# A nanobody on the helical face of a heme-binding protein

The surface covered by this nanobody runs across several helices of its target, a heme-binding protein, and the edge of a neighbouring strand. It mixes exposed hydrophobic side chains with glutamates and a few lysines.

The target, possibly one domain of a larger protein: MPRTLNTLTLSDAKQMLQAGEAKAANLGIPYNIAVVDAGGALIAFTRQDGALAGSIDLAIGKAKTARLFDKTTEYLAELAQPGAPLFGIEQSNGGNVVIFGGGLPVKYDNQIIGAVGTSAGSVEQDIAVAVAAAEAISPNAKP

The starting nanobody: EVQLVESGGGVVQPGGSLRLSCVASRIIFKLIVMAWYRQTPGNQRDWLATITSKGSTDYADSVKGRFTVSRDNAKNTVYLQMNSLRPEDTALYYCRDYDFYYWGQGTLVTVSS

The predicted pose of the binder on its target:
């Protein structure tokens, strides 16, 4: 029997981008923000004026990484350190694994329905923007 | 399964302080981004604060300067120190994580004049 998957829609992704952009404005840093669907495919992306071009790929990569591994990229970063069990994980998936914070899976009704990735500031600022984006849709509505 | 248990809620007068705790079990707590939320009747849960695995914090504008999130990884616990409490802070307070997406049952804070 095939499995049914819920996924983020374009409307959801637009709300997430808007919320992330608002958080970035509060931080005073122009951001790259990416949203991927349940399959890890890019739905929407924004580069605010002046956002670092080198972080475009990082934002998209963080969103995809978070969805591929169903973990925050901060969680993976901690496990990917020298001596940790997943050291070397960034070599997997054709080298397209980003192992530092700013990627968050998005969950609804106990299913991962997509992910968001953000990049422009410090890792901690990237996480703050990603959290704001994730909170824009009702992923919290069903405990 | 992850379990999150909030505590420390109660009744306090305006201007008072409370410290909430959230104990997490069955996870590698030190790796997890944790957050605090609150909910008033008839409304969705509002994000209040986030603390990263390395202790970096972020706050909603409505609580910045009054609330402080902290963590004790040895005790698998995240805290919310709430100062200068106002009647509008009356709510059910929840913790949550962003890796496993569990919620606790909440702890009630009532600020009565």
């Amino acid at each position: 029997m095939p499995r049914t998957l819920n996924t983020l829609t374009l409307s959801d992704a637009k709300q997430m981008l808007q919320a992330g952009e608002a958080k970035a404005a509060n931080l005073g840093i122009p951001y790259n923000i990416a949203v991927v669907d349940a399959g890890g495919a890019l739905i929407a992306f924004t580069r605010q004026d002046g956002a670092l071009a080198g972080s475009i790929d990082l934002a998209i990569g963080k969103a995809k990484t978070a969805r591929l591994f169903d973990k925050t990229t901060e969680y993976l970063a901690e496990l990917a350190q020298p001596g940790a069990p997943l050291f070397g994980i960034e070599q997997s998936n054709g080298g397209n694994v980003v192992i530092f914070g700013g990627g968050l899976p998005v969950k609804y009704d106990n299913q991962i329905i997509g992910a968001v990735g953000t990049s422009a500031g410090s890792v901690e600022q990237d996480i703050a923007v990603a959290v704001a984006a994730a909170e824009a849709i009702s992923p919290n509505a069903k405990p | 399964e992850v379990q999150l248990v909030e505590s420390g809620g109660g009744v306090v007068q305006p201007g008072g302080s409370l410290r909430l705790s959230c104990v997490a079990s069955r996870i590698i707590f030190k790796l997890i981004v944790m957050a605090w939320y609150r909910q008033t009747p008839g409304n969705q849960r509002d994000w209040l604060a986030t603390i990263t695995s390395k202790g970096s914090t972020d706050y909603a504008d409505s609580v910045k300067g009054r609330f402080t999130v902290s963590r004790d990884n040895a005790k698998n616990t995240v805290y919310l120190q709430m100062n200068s409490l106002r009647p509008e802070d009356t709510a059910l307070y929840y913790c949550r994580d962003y890796d496993f997406y569990y919620w606790g049952q909440g702890t009630l804070v009532t600020v009565s004049s």

Residues are numbered sequentially along each chain, without an antibody numbering scheme. All structures and outcomes here come from calculation, and none has been measured experimentally.

On the target, one helix presents Glu74, Tyr75, Glu78 and Leu79, just after a loop carrying Lys71 and Thr72. Another presents Glu124, Ile127, Val131 and Glu135, and the strand contributes Leu104, Pro105 and Lys107. Each step alters the working design, the best one so far, and is judged against it.

## Around the target's Tyr75

The first step changes the binder's Ile28 to Pro in CDR1, and is predicted to improve binding greatly. The isoleucine only grazes the target's Tyr75, whereas the proline rests against it. Proline rings sit well on aromatic side chains and also restrict the backbone, so the gain may reflect both a closer fit and a steadier loop. Some distant framework contacts shift too. Pro28 is carried forward.

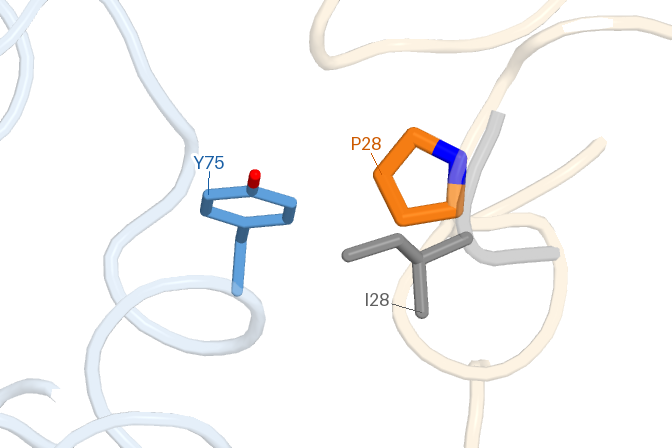
Ile28 to Pro beside the target's Tyr75, with the old side chain gray, the new one orange and target residues blue. The close-ups each come from a single predicted structure, whose polar contacts are dashed; the text counts only contacts that most of the models share.

Changing Phe100 to Tyr in CDR3 is also favored by the calculation. The ring still lies against the target's Lys71 and Tyr75, and its new hydroxyl allows a hydrogen bond to Tyr75. Adding a polar contact without giving up the aromatic one is the likely benefit. Tyr100 joins the working design.

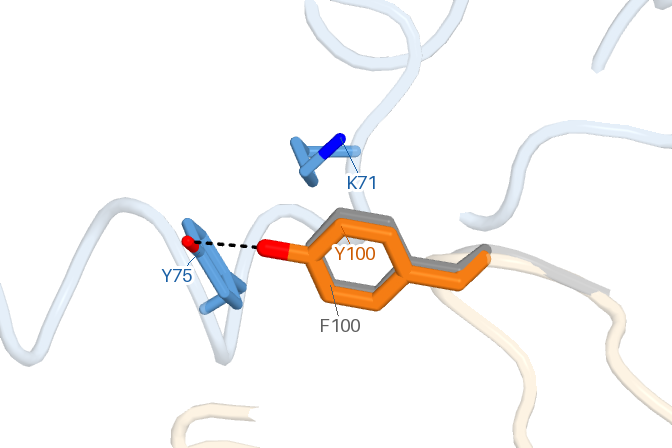
Phe100 to Tyr, with the target's Lys71 and Tyr75.

## The hydrophobic patch and its acidic neighbours

Nearby in CDR3, Tyr98 to Arg is predicted to impair binding severely. The tyrosine covers the target's Leu104 and Val131 and hydrogen-bonds to Glu135. With arginine, the calculation finds no reliable arrangement of the complex, so there are no new contacts to read. Arginine could in principle pair with Glu135, but a flexible, charged side chain is probably a poor cover for this hydrophobic patch. Tyr98 stays.

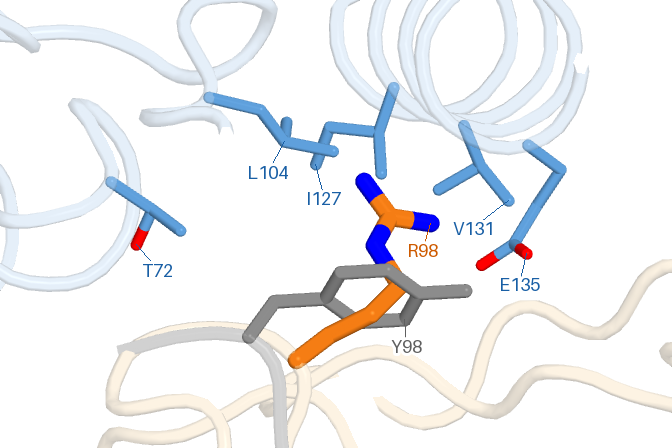
Tyr98 to Arg, overlaid on the working design's pose, with the target's Leu104, Val131 and Glu135.

In CDR2, Lys54 to Arg is predicted to weaken binding. Either residue forms a salt bridge with the target's Glu78. The differences lie elsewhere: the binder's Thr52 loses its hydrogen bond to Glu124, and its Trp47 loses contact with Val131 and Glu135. Accommodating the broader guanidinium group may shift the binder on the helix, and the lysine is retained.

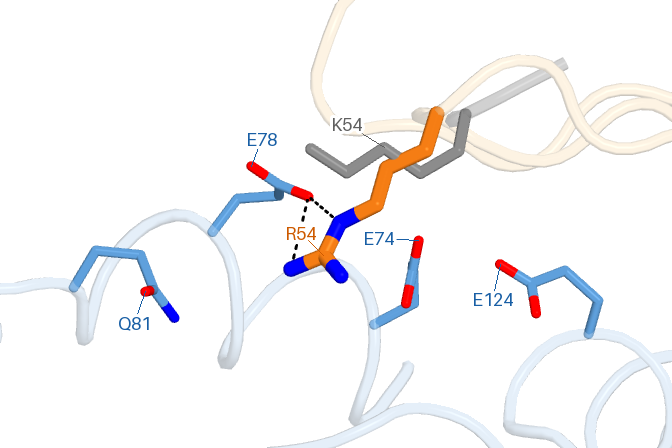
Lys54 to Arg, with the target's Glu74, Glu78 and Glu124.

## CDR1 and CDR3 along the Thr72 loop and its helix

Leu31 to Ile in CDR1 leaves predicted binding essentially unchanged. Both isomers lie across the target's Tyr75, Glu78 and Leu79, which suggests that this spot accepts a medium-sized aliphatic side chain regardless of where it branches. The working design keeps leucine.

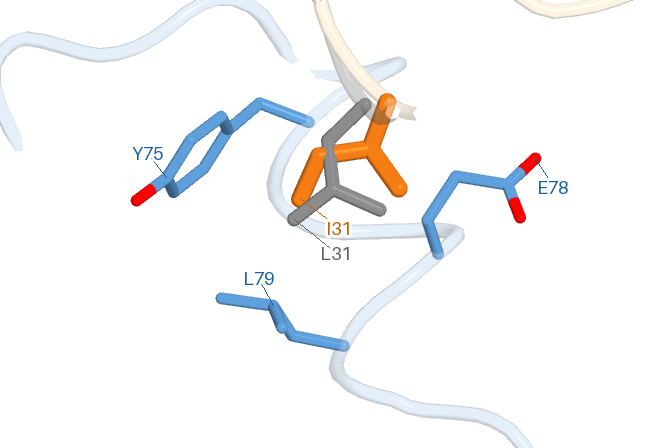
Leu31 to Ile, with the target's Tyr75, Glu78 and Leu79.

The next step combines Leu31 to Phe, Tyr59 to Lys, Asp99 to Ala and Tyr101 to Asp, and is strongly disfavored by the calculation. Phe31 keeps the same neighbours as leucine. In CDR2, Tyr59 only brushes the target's Lys23, and its replacement makes no lasting contact.

More happens in CDR3. Ala99 still touches Tyr75 but cannot make the aspartate's hydrogen bonds to the side chain and backbone of Thr72. Asp101 gains a salt bridge with Lys107 but gives up the tyrosine's contact and hydrogen bond with Pro105. These losses are plausible causes, though the blame cannot be assigned to any one change. None is kept.

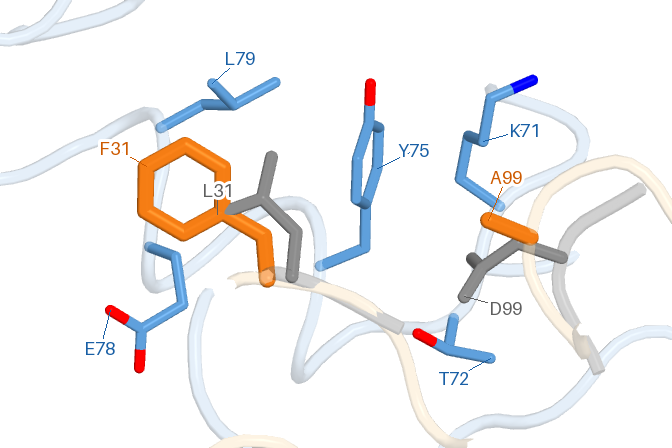
Asp99 to Ala and Leu31 to Phe, with the target's Lys71, Thr72, Tyr75, Glu78 and Leu79.

On its own, Asp99 to Gln is predicted to impair binding. The longer amide hydrogen-bonds to the backbone of the target's Asp70 and Thr72, but misses the Thr72 side chain. The binder's Val33, Trp47 and Thr52 also lose contacts. A short carboxylate seems better matched to this loop, perhaps helped by the nearby positive charge of Lys71, and Asp99 remains.

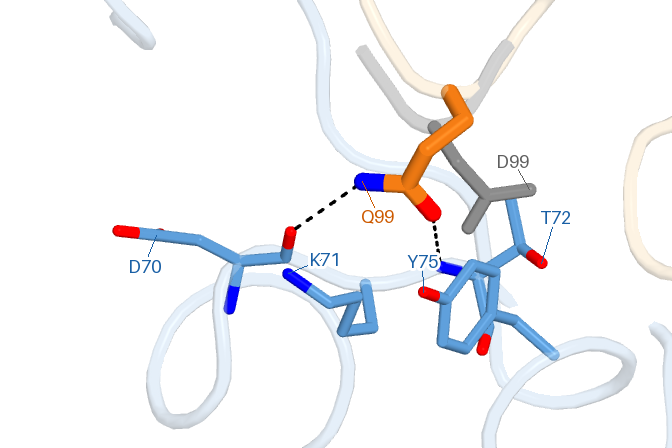
Asp99 to Gln, with the target's Asp70, Lys71, Thr72 and Tyr75.

## Across to Glu124 and Ile127

Making Ile32 to Val, Thr52 to Val, Tyr98 to Asn and Tyr100 to Arg together is predicted to weaken binding drastically. No dependable model of the complex emerges. The set shortens a CDR1 side chain that touches the target's Tyr75, removes the hydroxyl that bonds to Glu124, and takes away both the ring over Leu104 and Val131 and the ring against Lys71 and Tyr75. Losing Tyr98 is a reasonable suspect, given the arginine result, but this step cannot isolate it. The set is discarded.

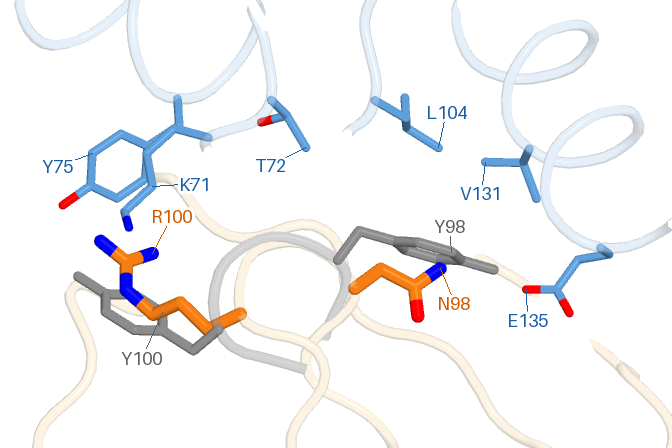
Tyr98 to Asn and Tyr100 to Arg, overlaid on the working design's pose, with the target's Lys71, Tyr75, Leu104 and Val131.

The single CDR2 change Thr52 to Asn is heavily disfavored by the calculation. Threonine hydrogen-bonds to the target's Glu124 while nestling against it and Ile127. Asparagine makes only glancing contact with these residues and Glu74. Polarity alone is evidently not enough: the site appears to suit threonine's compact pairing of a hydroxyl and a methyl group. Thr52 is kept.

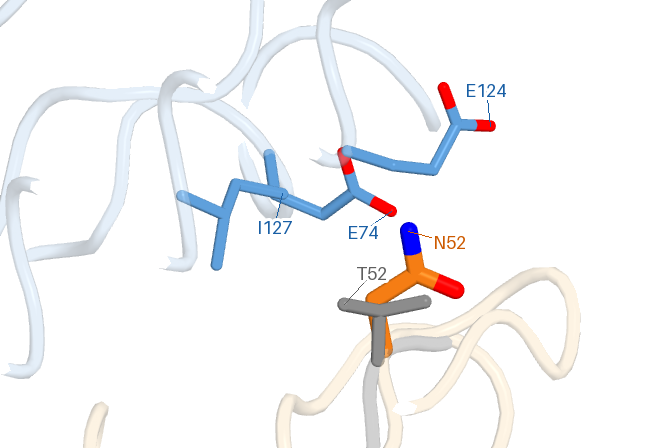
Thr52 to Asn, with the target's Glu74, Glu124 and Ile127.

A step spanning all three CDRs, with Leu31 to Ile, Val33 to Leu, Ser56 to Gly and Tyr101 to Gln, is predicted to strengthen binding. Ile31 keeps the usual contacts. Position 33 switches partners, from the target's Glu74 with valine to Ile127 with leucine, a more natural hydrophobic match. Gly56 largely gives up the serine's contact with Glu124. Gln101 no longer leans on Pro105, but preserves the hydrogen bond to its backbone and the contact with Lys107.

Since Ile31 made no difference alone, the gain probably comes from among the other changes, although none is tested singly. All four pass into the working design.

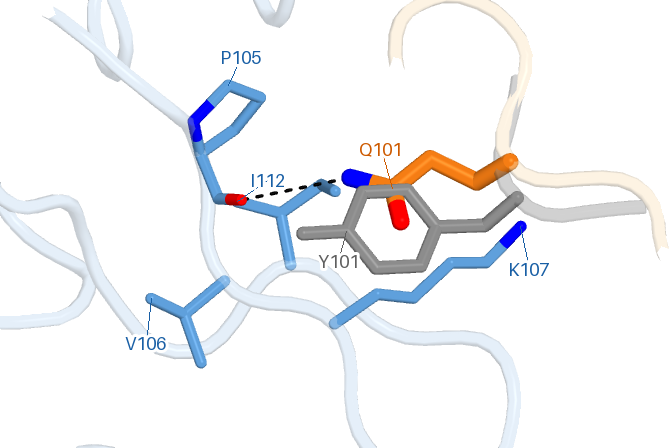
Tyr101 to Gln, with the target's Pro105, Val106, Lys107 and Ile112.

Thr52 to Lys is predicted to impair binding sharply. The lysine reaches the target's Glu74 to form a salt bridge and still touches Glu124 and Ile127, but the hydrogen bond to Glu124 is gone. So are the bonds from the binder's Ser53 to Glu74 and from its Tyr98 to Glu135. As with asparagine, a larger side chain seems unable to reproduce the threonine's fit, even with a complementary charge. Threonine stays.

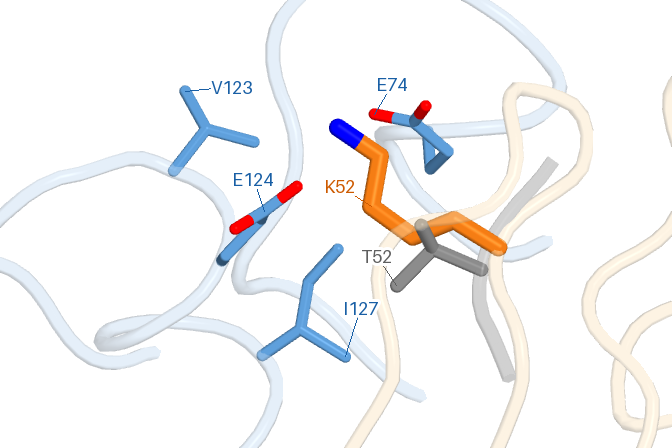
Thr52 to Lys, with the target's Glu74, Glu124 and Ile127.

## Over Leu104, Val131 and Ile127

The calculation strongly disfavors Tyr98 to Ser, and again cannot place the binder with any certainty. Serine retains a hydroxyl, but it is presumably too short to reach the target's Glu135 or to cover Leu104 and Val131. The change is dropped.

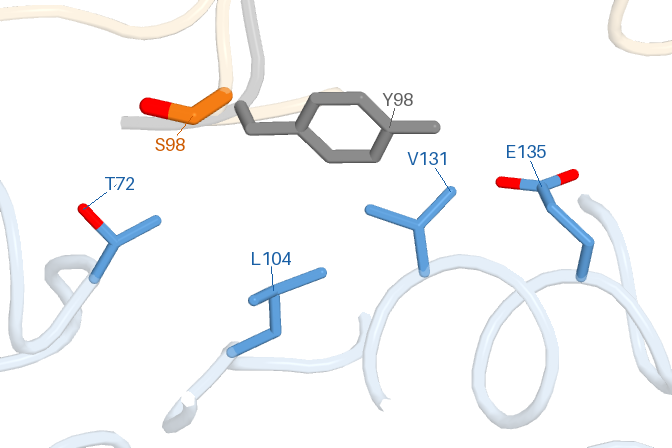
Tyr98 to Ser, overlaid on the working design's pose, with the target's Leu104, Val131 and Glu135.

Tyr98 to Phe has no appreciable effect on predicted binding. The ring stays on the target's Leu104 and Val131, while the hydrogen bond to Glu135 disappears. Taken with arginine and serine, this points to the aromatic ring as the important part and the hydroxyl as dispensable, perhaps because the binder's Tyr37 and Arg96 also engage Glu135. The working design retains tyrosine.

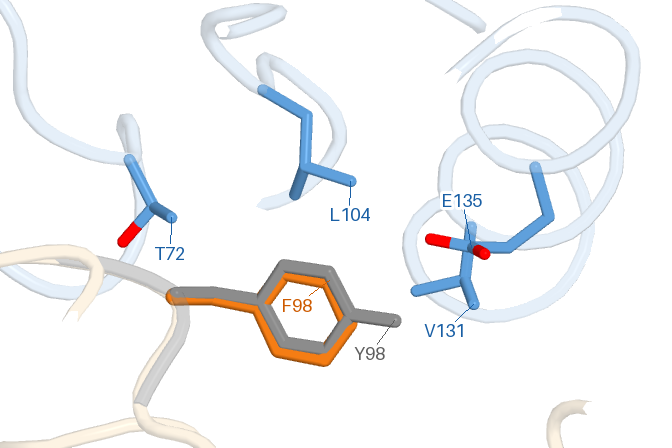
Tyr98 to Phe, with the target's Leu104, Val131 and Glu135.

In CDR1, Leu33 to Tyr is predicted to weaken binding considerably. The tyrosine keeps the contact with the target's Ile127 and extends to Thr72 and Glu74, but the binder's Ser53 loses its hydrogen bond to Glu74. Touching more of the target does not help here, probably because the ring crowds a space that valine or leucine can occupy comfortably. Leu33 remains.

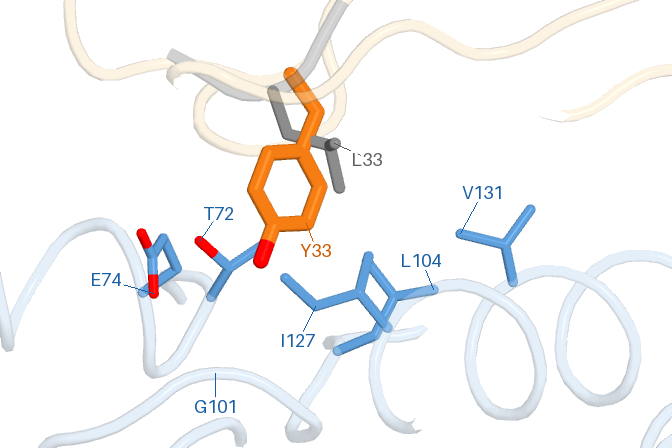
Leu33 to Tyr, with the target's Thr72, Glu74 and Ile127.

## The rim of the interface

With Gly56 to Val in CDR2, predicted binding is about the same. Valine makes fuller contact with the target's Glu124, while the binder's Ser53 loses its bond to Glu74 and its Asp58 moves off Ala128. The effects may cancel, or these contacts may count for little. Glycine is kept.

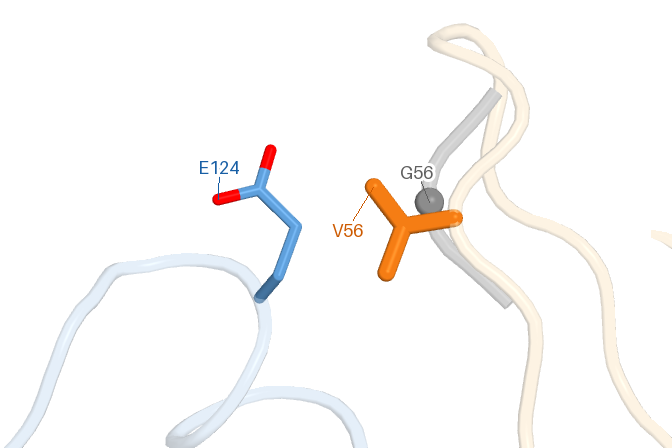
Gly56 to Val, with the target's Glu124.

Ile31 to Arg is disfavored by the calculation. Arginine touches the same target residues, Tyr75, Glu78 and Leu79, and forms no salt bridge with the glutamate. The contacts alone do not explain the decline, though an unpaired charge beside a largely hydrophobic surface could be costly. Ile31 stays.

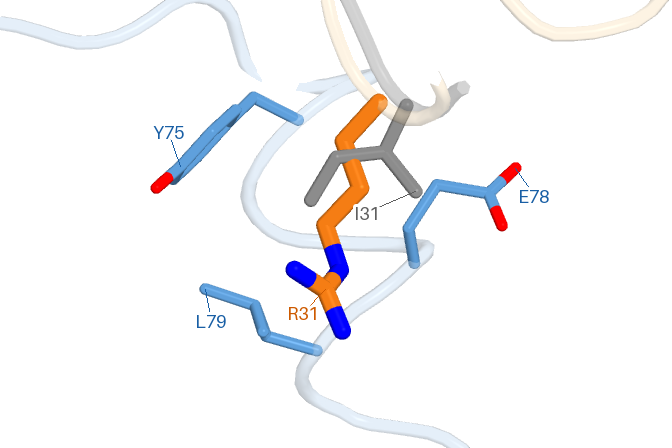
Ile31 to Arg, with the target's Tyr75, Glu78 and Leu79.

In CDR3, Tyr100 to Trp is predicted to impair binding. The indole still lies against the target's Lys71 and Tyr75, and a backbone hydrogen bond to Lys107 appears, but the bond to Tyr75 is lost. Phenylalanine also lacks that bond and also fares worse, which suggests that the hydroxyl matters more here than ring size. Tyr100 is retained.

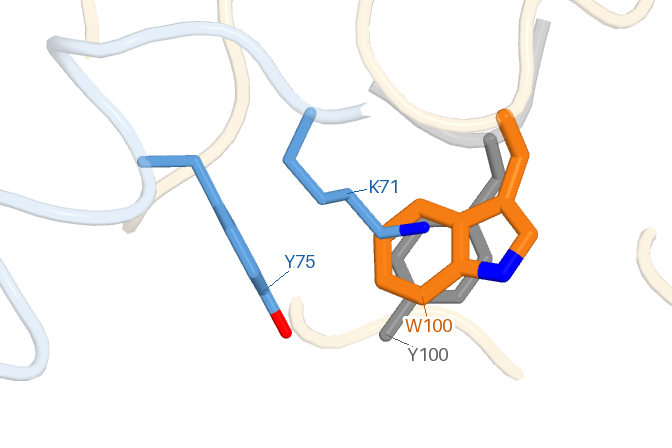
Tyr100 to Trp, with the target's Lys71 and Tyr75.

## The whole interface

The best design overall carries Pro28, Ile31, Leu33, Gly56, Tyr100 and Gln101. It is predicted to bind far better than the starting nanobody, and its interface is modelled with confidence.

Its sequence: EVQLVESGGGVVQPGGSLRLSCVASRIPFKIILMAWYRQTPGNQRDWLATITSKGGTDYADSVKGRFTVSRDNAKNTVYLQMNSLRPEDTALYYCRDYDYQYWGQGTLVTVSS

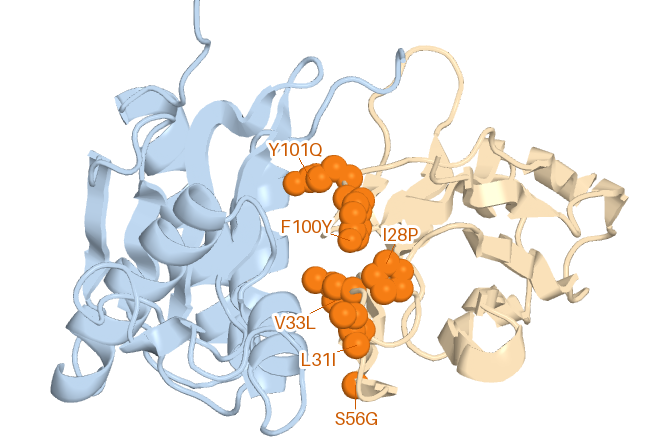
The final complex, with the target pale blue, the binder pale orange and the side chains that differ from the start as orange spheres.

## What this target wants from a binder

The predictions favor an aromatic ring, tyrosine or phenylalanine, at binder position 98 to cover the target's Leu104 and Val131. Around the target's Tyr75, they favor proline at 28, leucine or isoleucine at 31, and a hydrogen-bonding tyrosine at 100.

The preferred polar anchors are short: Thr52 against the target's Glu124 and Ile127, and Asp99 against its Thr72. Lysine is favored over arginine at 54, opposite Glu78. Position 33 appears to suit a modest aliphatic side chain, with leucine reaching Ile127, while 56 accepts glycine or valine. Glutamine at 101 keeps the hydrogen bond to the target's Pro105 backbone, though its individual benefit is unresolved.

The calculations argue against charged or small polar residues at 98, arginine at 31, bulkier rings at 33 and 100, and longer side chains at 52 and 99. Despite the target's many glutamates, no step that introduces a lysine or arginine is favored. Covering the hydrophobic patches and preserving the closely fitted hydrogen bonds does more for predicted binding than adding charge.